User: How can a nanobody grip a surface that mixes charged side chains, which favor water, with aromatic and aliphatic patches, which favor burial? The target is a NUDIX hydrolase from an Acidimicrobiales bacterium.

Target: MDRAAGGVVCHDGAVLVVHRPRYDDWSLPKGHLNRGESWEEAALREVREETGVRCAITSAPYPVSYLIASGVPKLVLFYAMAPTKVPKRLAGDPSEVDEVAWWDIADAVRALSYETEREACAALTISHLRRRSSAAS

Starting nanobody: EVQLVESGGGLVQAGGSLRLSCAASGSTFRLPNSRWYRQAPGKQRELVASIRNDGSTEYVDSVKGRFTISRDNAENTLYLQMNSLKPEDTAVYYCWDVGSYGFGEEYWGQGTQVTVSS

Backbone model:
Amino acid sequence: MDRAAGGVVCHDGAVLVVHRPRYDDWSLPKGHLNRGESWEEAALREVREETGVRCAITSAPYPVSYLIASGVPKLVLFYAMAPTKVPKRLAGDPSEVDEVAWWDIADAVRALSYETEREACAALTISHLRRRSSAAS
Amino acid sequence: EVQLVESGGGLVQAGGSLRLSCAASGSTFRLPNSRWYRQAPGKQRELVASIRNDGSTEYVDSVKGRFTISRDNAENTLYLQMNSLKPEDTAVYYCWDVGSYGFGEEYWGQGTQVTVSS
């Protein structure tokens, strides 16, 4: 079983996204679990490593599953997250990520490079959109 | 499971043209970046051309103006139109794609031979 975890980090109506020069893509921060690591630990660690942002998980996981080329099942869990502190500068691991940015939720849902990540973003930010339109309802 | 299958290679005289195709099966060819690579005898595999989902393209200098990469999303097929072929273009040509799920899962075709005779 191939296992990975990541985050949809929301702050002030925006989502944290990363650019990866190897693939020339924009994606959610994510990566594989280390040996002995929980899903939540991996998600928080990968977000911190790729973006420099420390977070708390605010949702149940959003699962993405598929078979990789070898026929091995892969499960990815995305969690909604909120920053516990927003750093003045966003900085990721320069070996994999060359830009970290906040995109408005609508832009992330339309423009993230991968459909499953656009869907995860939409699903995990729906309460933020309802809260904005309802305004303390 | 994604499989990439190249076709359209063959033997052609210098100055001739070939059109390579790469069909994806088991998934869709909708990725942020699709590429053609080639490997000449005794050399390392090199990037030839790439196309992004916004349609922008890049080429290695040695093929600029002669080769055109394109993609047909409806047929889930990547193409390389090769014009004004030279003996130096002789190689096995591979299509490449990154998986649909954002984990850098790279998929390679088995390759198609292009041989350009003088």

Model: It needs to cover nonpolar surface while giving buried polar groups a partner. Every structure and outcome here is computed, with no experimental measurement behind it. Numbering runs sequentially along each chain, not by an antibody scheme.

User: Does Pro32→Phe, in the nanobody's CDR1, help or hurt?

Model: It hurts predicted binding. Proline rests against the target's Asp25, Ser113 and Tyr114, and phenylalanine gives up Asp25. Elsewhere, binder Val2 gains target Ala69 while binder Tyr101 loses target Thr116, suggesting that the larger ring shifts the fit. The start remains the running best.

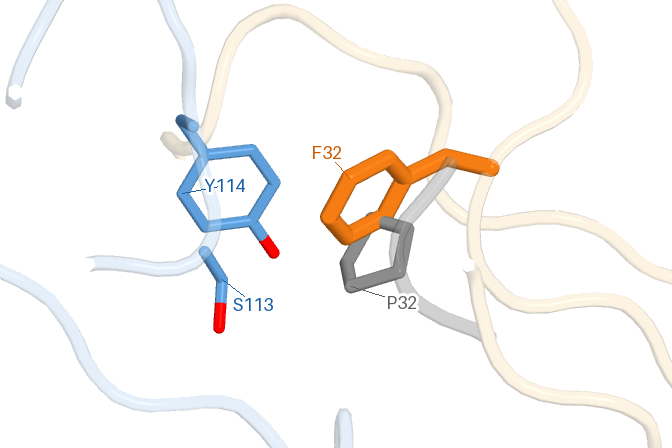
Pro32→Phe, with the old binder overlaid on the new pose: old side chain gray, new orange, and target Ser113 and Tyr114 blue. In every panel, a dashed line is a polar contact in that particular model; only those that persist from model to model count as bonds in the text.

User: Can you tell me whether Phe103→Pro, in CDR3, improves or worsens binding?

Model: It worsens it greatly in the prediction. Phenylalanine nestles among the target's Ala4, Lys30, Lys74 and Val76, whereas the variant has no reliable placement. Proline probably fills too little space and constrains the loop.

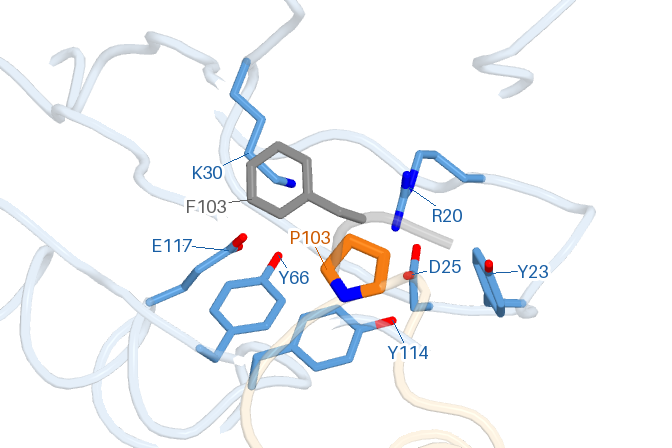
Phe103→Pro, with target residues including Lys30, Tyr66 and Tyr114.

User: Choose one label for Gly99→Leu with Gly102→Asp: beneficial, detrimental or neutral.

Model: Strongly detrimental, as modelled. In CDR3, Gly99 grazes target Tyr114, and the Gly102 backbone hydrogen-bonds to target Arg20 and Lys30. No dependable pose emerges afterward. Aspartate might seem suited to those positive charges, but either new side chain could crowd the loop.

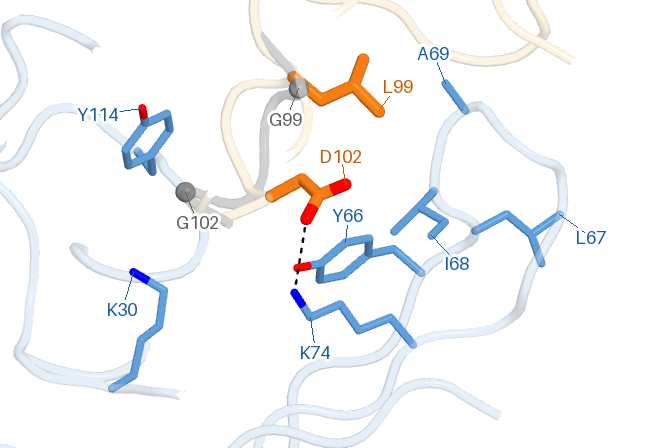
Gly99→Leu and Gly102→Asp, with target Lys30, Tyr66, Lys74 and Tyr114.

User: What's the binding verdict on Arg52→Tyr with Gly102→Asn?

Model: Unfavorable: much weaker predicted binding. Tyrosine cannot reproduce the salt bridge from CDR2's Arg52 to target Asp24, and asparagine may disturb the backbone bonds at binder position 102. The new arrangement is uncertain, and neither mutation can be blamed alone.

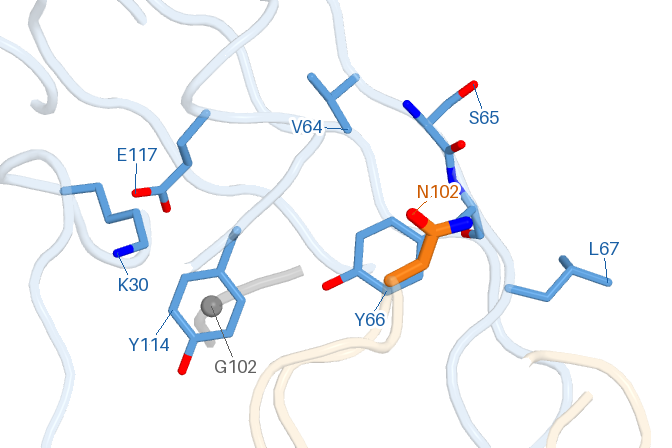
Gly102→Asn, overlaid on the earlier pose, with target Lys30, Tyr66 and Glu117.

User: Arg52→Lys, Gly102→Asp and Phe103→Leu together: keep or toss?

Model: Toss; computed binding falls sharply, with no clear docking. Lysine keeps the charge that pairs with target Asp24, and leucine stays hydrophobic. Replacing Gly102 is the common thread with the previous two steps, which makes it suspect without proving it responsible.

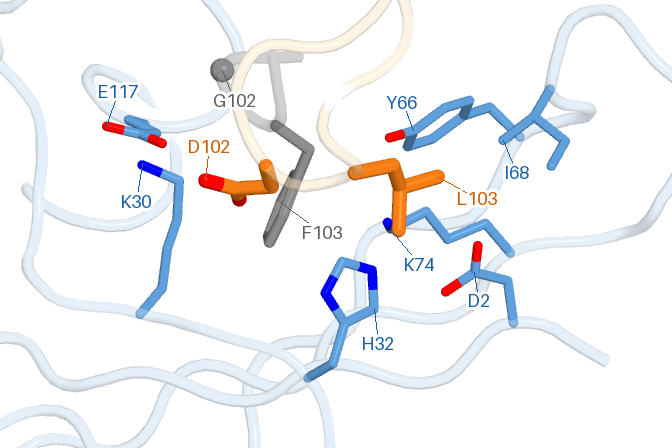
Phe103→Leu and Gly102→Asp, overlaid on the earlier pose, with target Lys30, His32 and Lys74.

User: Does Arg35→Gly help or hurt?

Model: It hurts, by prediction. This CDR1 arginine hydrogen-bonds to the backbone of target Arg22. Glycine has no side chain to reach across, which may be why the variant finds no settled position.

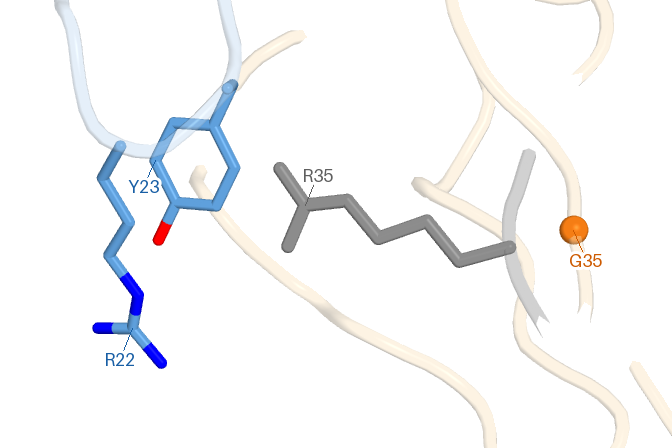
Arg35→Gly, with target Arg22 and Tyr23.

User: Does Gly104→Tyr improve or worsen binding?

Model: It worsens modelled binding. This CDR3 glycine only brushes target Arg20 and Tyr23, and tyrosine's contacts cannot be assigned. The loop may need glycine's small size or flexibility.

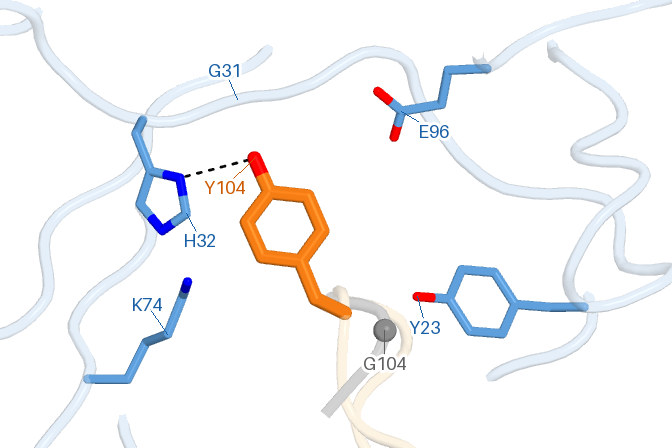
Gly104→Tyr, with target Tyr23, His32 and Lys74.

User: Which label fits Ser100→Thr with Tyr101→Arg: beneficial, detrimental or neutral?

Model: Detrimental, with a large predicted loss. In CDR3, Ser100 skims target Tyr114 and Thr116, while Tyr101 lies against target Tyr66 and Thr116. The variant's pose is unresolved, but exchanging a ring for a flexible cation plausibly spoils that packing.

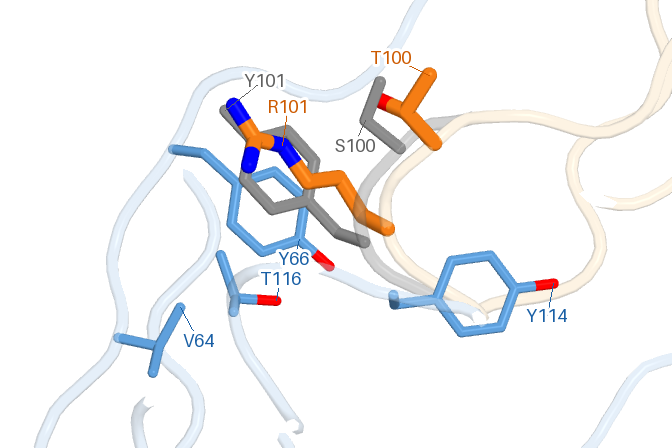
Ser100→Thr and Tyr101→Arg, with target Tyr66, Tyr114 and Thr116.

User: What's the verdict on Ser100→Asp, Tyr101→His and Glu106→Asp?

Model: Unfavorable: binding is expected to weaken. The binder's Asp100 retains serine's glancing contacts, and Asp106 preserves the salt bridge to target Arg22. His101 still meets target Tyr66 but loses Thr116, so the smaller ring may contribute to the decline.

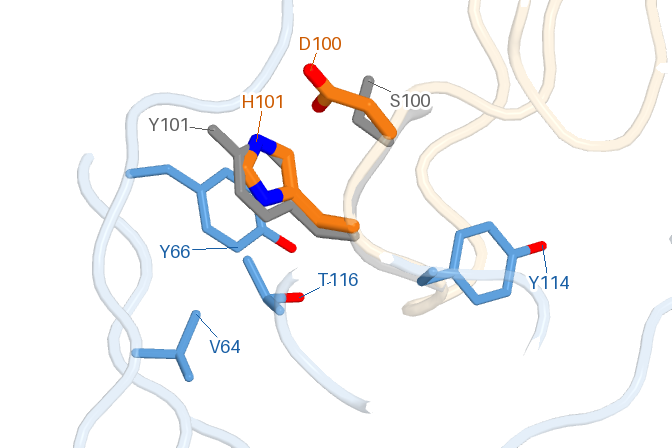
Ser100→Asp and Tyr101→His, with target Tyr66, Tyr114 and Thr116.

User: Tyr101→Ala alone: keep or toss?

Model: Toss; predicted binding worsens, and no trustworthy pose remains. A methyl group is unlikely to span target Tyr66 and Thr116, so this isolated mutation argues that the tyrosine side chain matters.

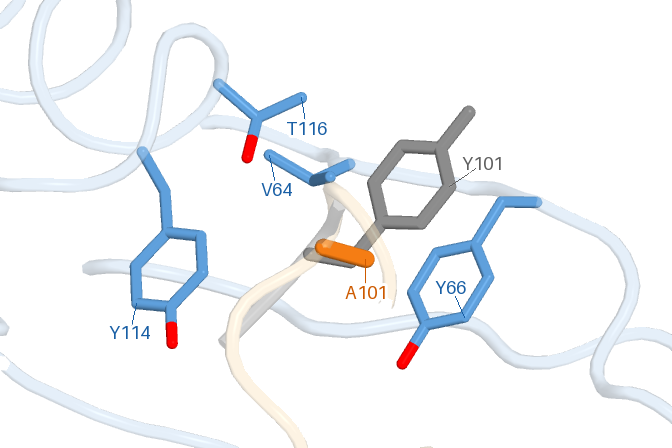
Tyr101→Ala, with target Val64, Tyr66 and Thr116.

User: Does Gly99→Ala with Tyr101→Leu help or hurt?

Model: It hurts badly in the prediction, leaving the contacts undefined. Leucine is hydrophobic but lacks a flat face for target Tyr66, and alanine adds bulk near target Tyr114. Either could be costly.

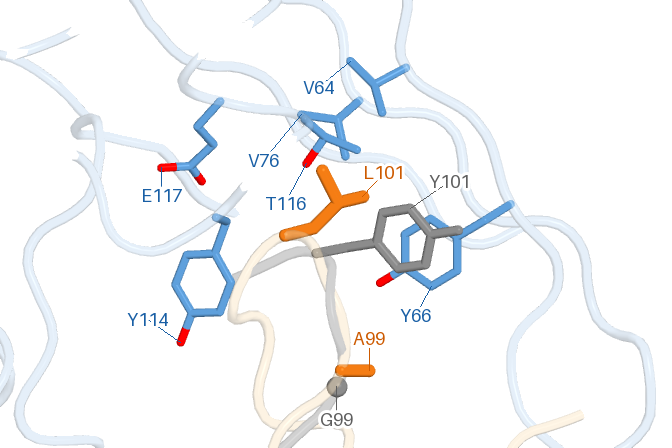
Gly99→Ala and Tyr101→Leu, with target Tyr66, Tyr114 and Thr116.

User: Can you tell me whether Asn33→Val with Tyr101→Ser improves or worsens binding?

Model: It worsens computed binding greatly. CDR1's Asn33 lightly touches target Tyr23 and Asp24, and valine removes its polar amide. Serine keeps a hydroxyl but removes the ring that meets target Tyr66. No convincing complex forms, and the two effects cannot be separated.

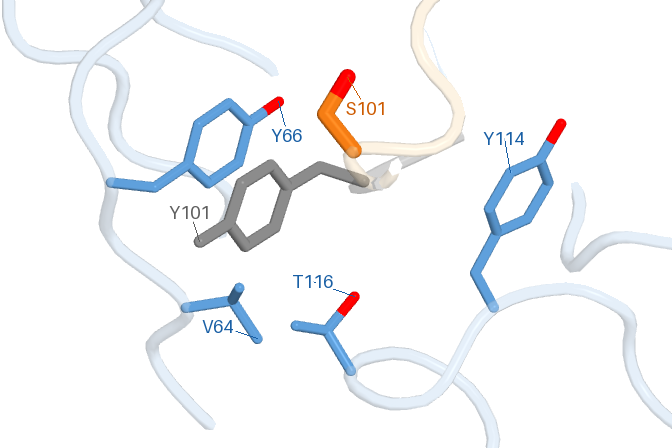
Tyr101→Ser, with target Val64, Tyr66 and Thr116.

User: Is Arg35→Met beneficial, detrimental or neutral?

Model: Severely detrimental, as predicted, with no firm placement. Methionine is long, but its side chain cannot donate a hydrogen bond to the backbone of target Arg22. Together with the glycine result, this points to arginine's polar tip, though the contacts do not explain why methionine fares worse.

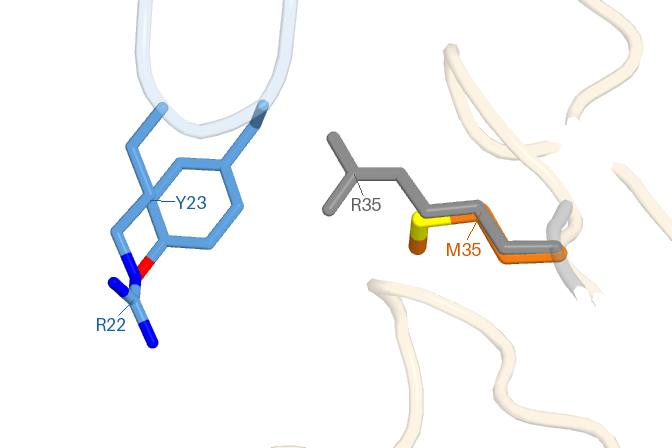
Arg35→Met, overlaid on the earlier pose, with target Arg22 and Tyr23.

User: What's the binding verdict on Glu58→Lys with Val98→Leu?

Model: Favorable: stronger predicted binding. CDR2's Glu58 has no steady partner, whereas lysine forms a salt bridge with target Asp24. In CDR3, leucine leans on target Tyr23 as valine does, perhaps more snugly. Either mutation may supply the gain, and both enter the running best.

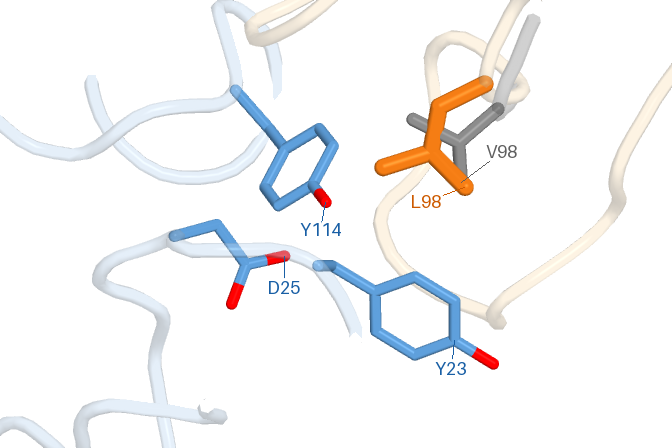
Val98→Leu, with target Tyr23, Asp25 and Tyr114.

User: On that design, Phe29→Trp, Pro32→Phe and Ser100→Pro: keep or toss?

Model: Keep; modelled binding improves, and all three carry forward. In CDR1, Trp29 reaches target Ala69, where Phe29 makes no lasting contact. Phe32 holds target Tyr114 but lets go of Ser113. Pro100, like serine, skims target Tyr114 and Thr116, and may stiffen CDR3.

Elsewhere, binder Val2 gains Ala69. Hydrogen bonds form from binder Arg52 to the target's Asp24 backbone and from binder Glu105 to target Tyr66, while binder Asn33 loses its bond to the target's Tyr23 backbone. Since Pro32→Phe alone hurts the starting design, it may suit this new context or simply be outweighed.

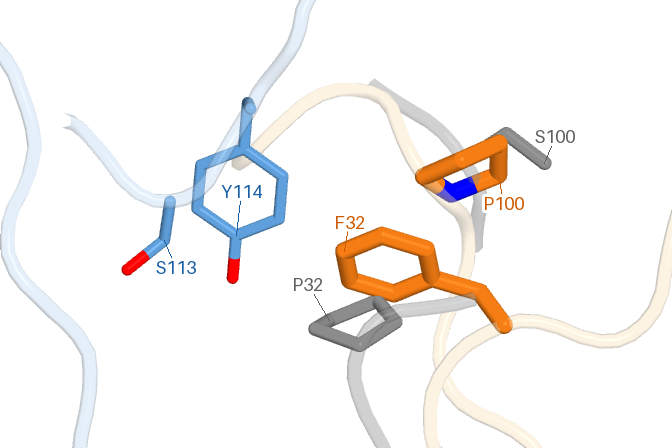
Pro32→Phe and Ser100→Pro, with the old binder overlaid on the new pose, beside target Ser113 and Tyr114.

User: Does adding Phe103→Met help or hurt?

Model: It helps predicted binding greatly and joins the running best. Methionine meets the same target residues as phenylalanine, namely Ala4, Lys30, Lys74 and Val76, so the contacts alone do not explain the gain. Its flexible chain may conform to this pocket, including the lysines' hydrocarbon stems, better than a rigid phenylalanine or proline ring.

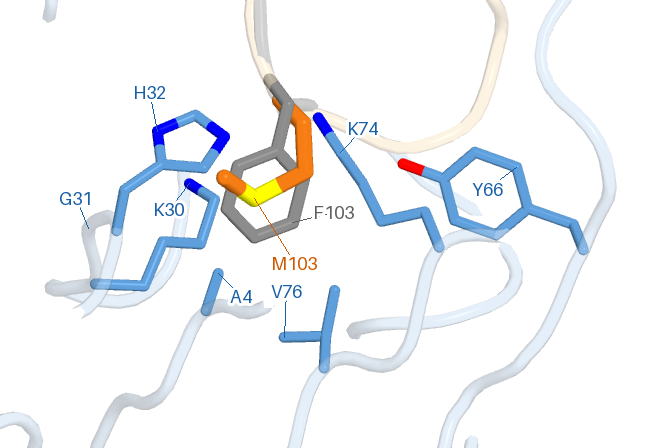
Phe103→Met, with target Ala4, Lys30, Lys74 and Val76.

User: Which design is best overall, and what does this target want?

Model: The best carries Phe29→Trp, Pro32→Phe, Glu58→Lys, Val98→Leu, Ser100→Pro and Phe103→Met. It is predicted to bind far better than the start, with a confidently modelled interface.

Its sequence: EVQLVESGGGLVQAGGSLRLSCAASGSTWRLFNSRWYRQAPGKQRELVASIRNDGSTKYVDSVKGRFTISRDNAENTLYLQMNSLKPEDTAVYYCWDLGPYGMGEEYWGQGTQVTVSS

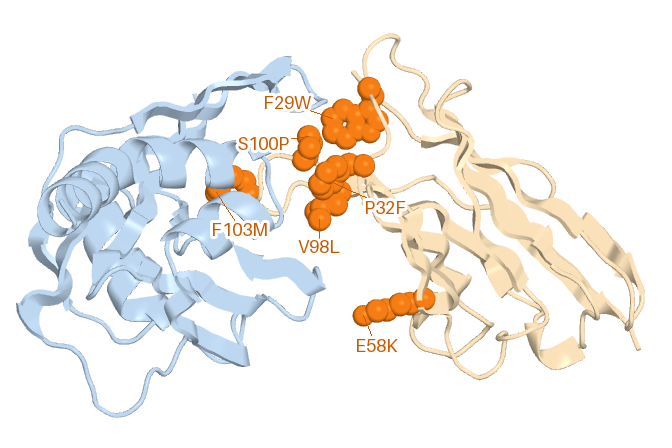
The whole final complex, with the target pale blue, the binder pale orange and side chains that differ from the start as orange spheres.

The predictions favor a CDR3 with flexible, hydrophobic methionine at 103, tyrosine at 101 against target Tyr66 and Thr116, and glycine at 102, its backbone bonding to target Arg20 and Lys30. Further packing comes from binder Trp96 and Leu98 on target Tyr23, binder Phe32 on target Tyr114, and binder Val2, Trp29 and Tyr107 around target Ala69.

They also favor matched polar partners. The binder's Arg35 and Arg52 bond to the target backbone from Arg22 to Asp24, while its Lys58, Glu105 and Glu106 pair with target Asp24, Lys74 and Arg22 respectively.

In the binder, they argue against stripping Arg35 of its polar tip, shrinking Tyr101, or placing proline at 103 or tyrosine at 104. Replacing Gly99 or Gly102 also looks risky, although that evidence comes only from combined mutations.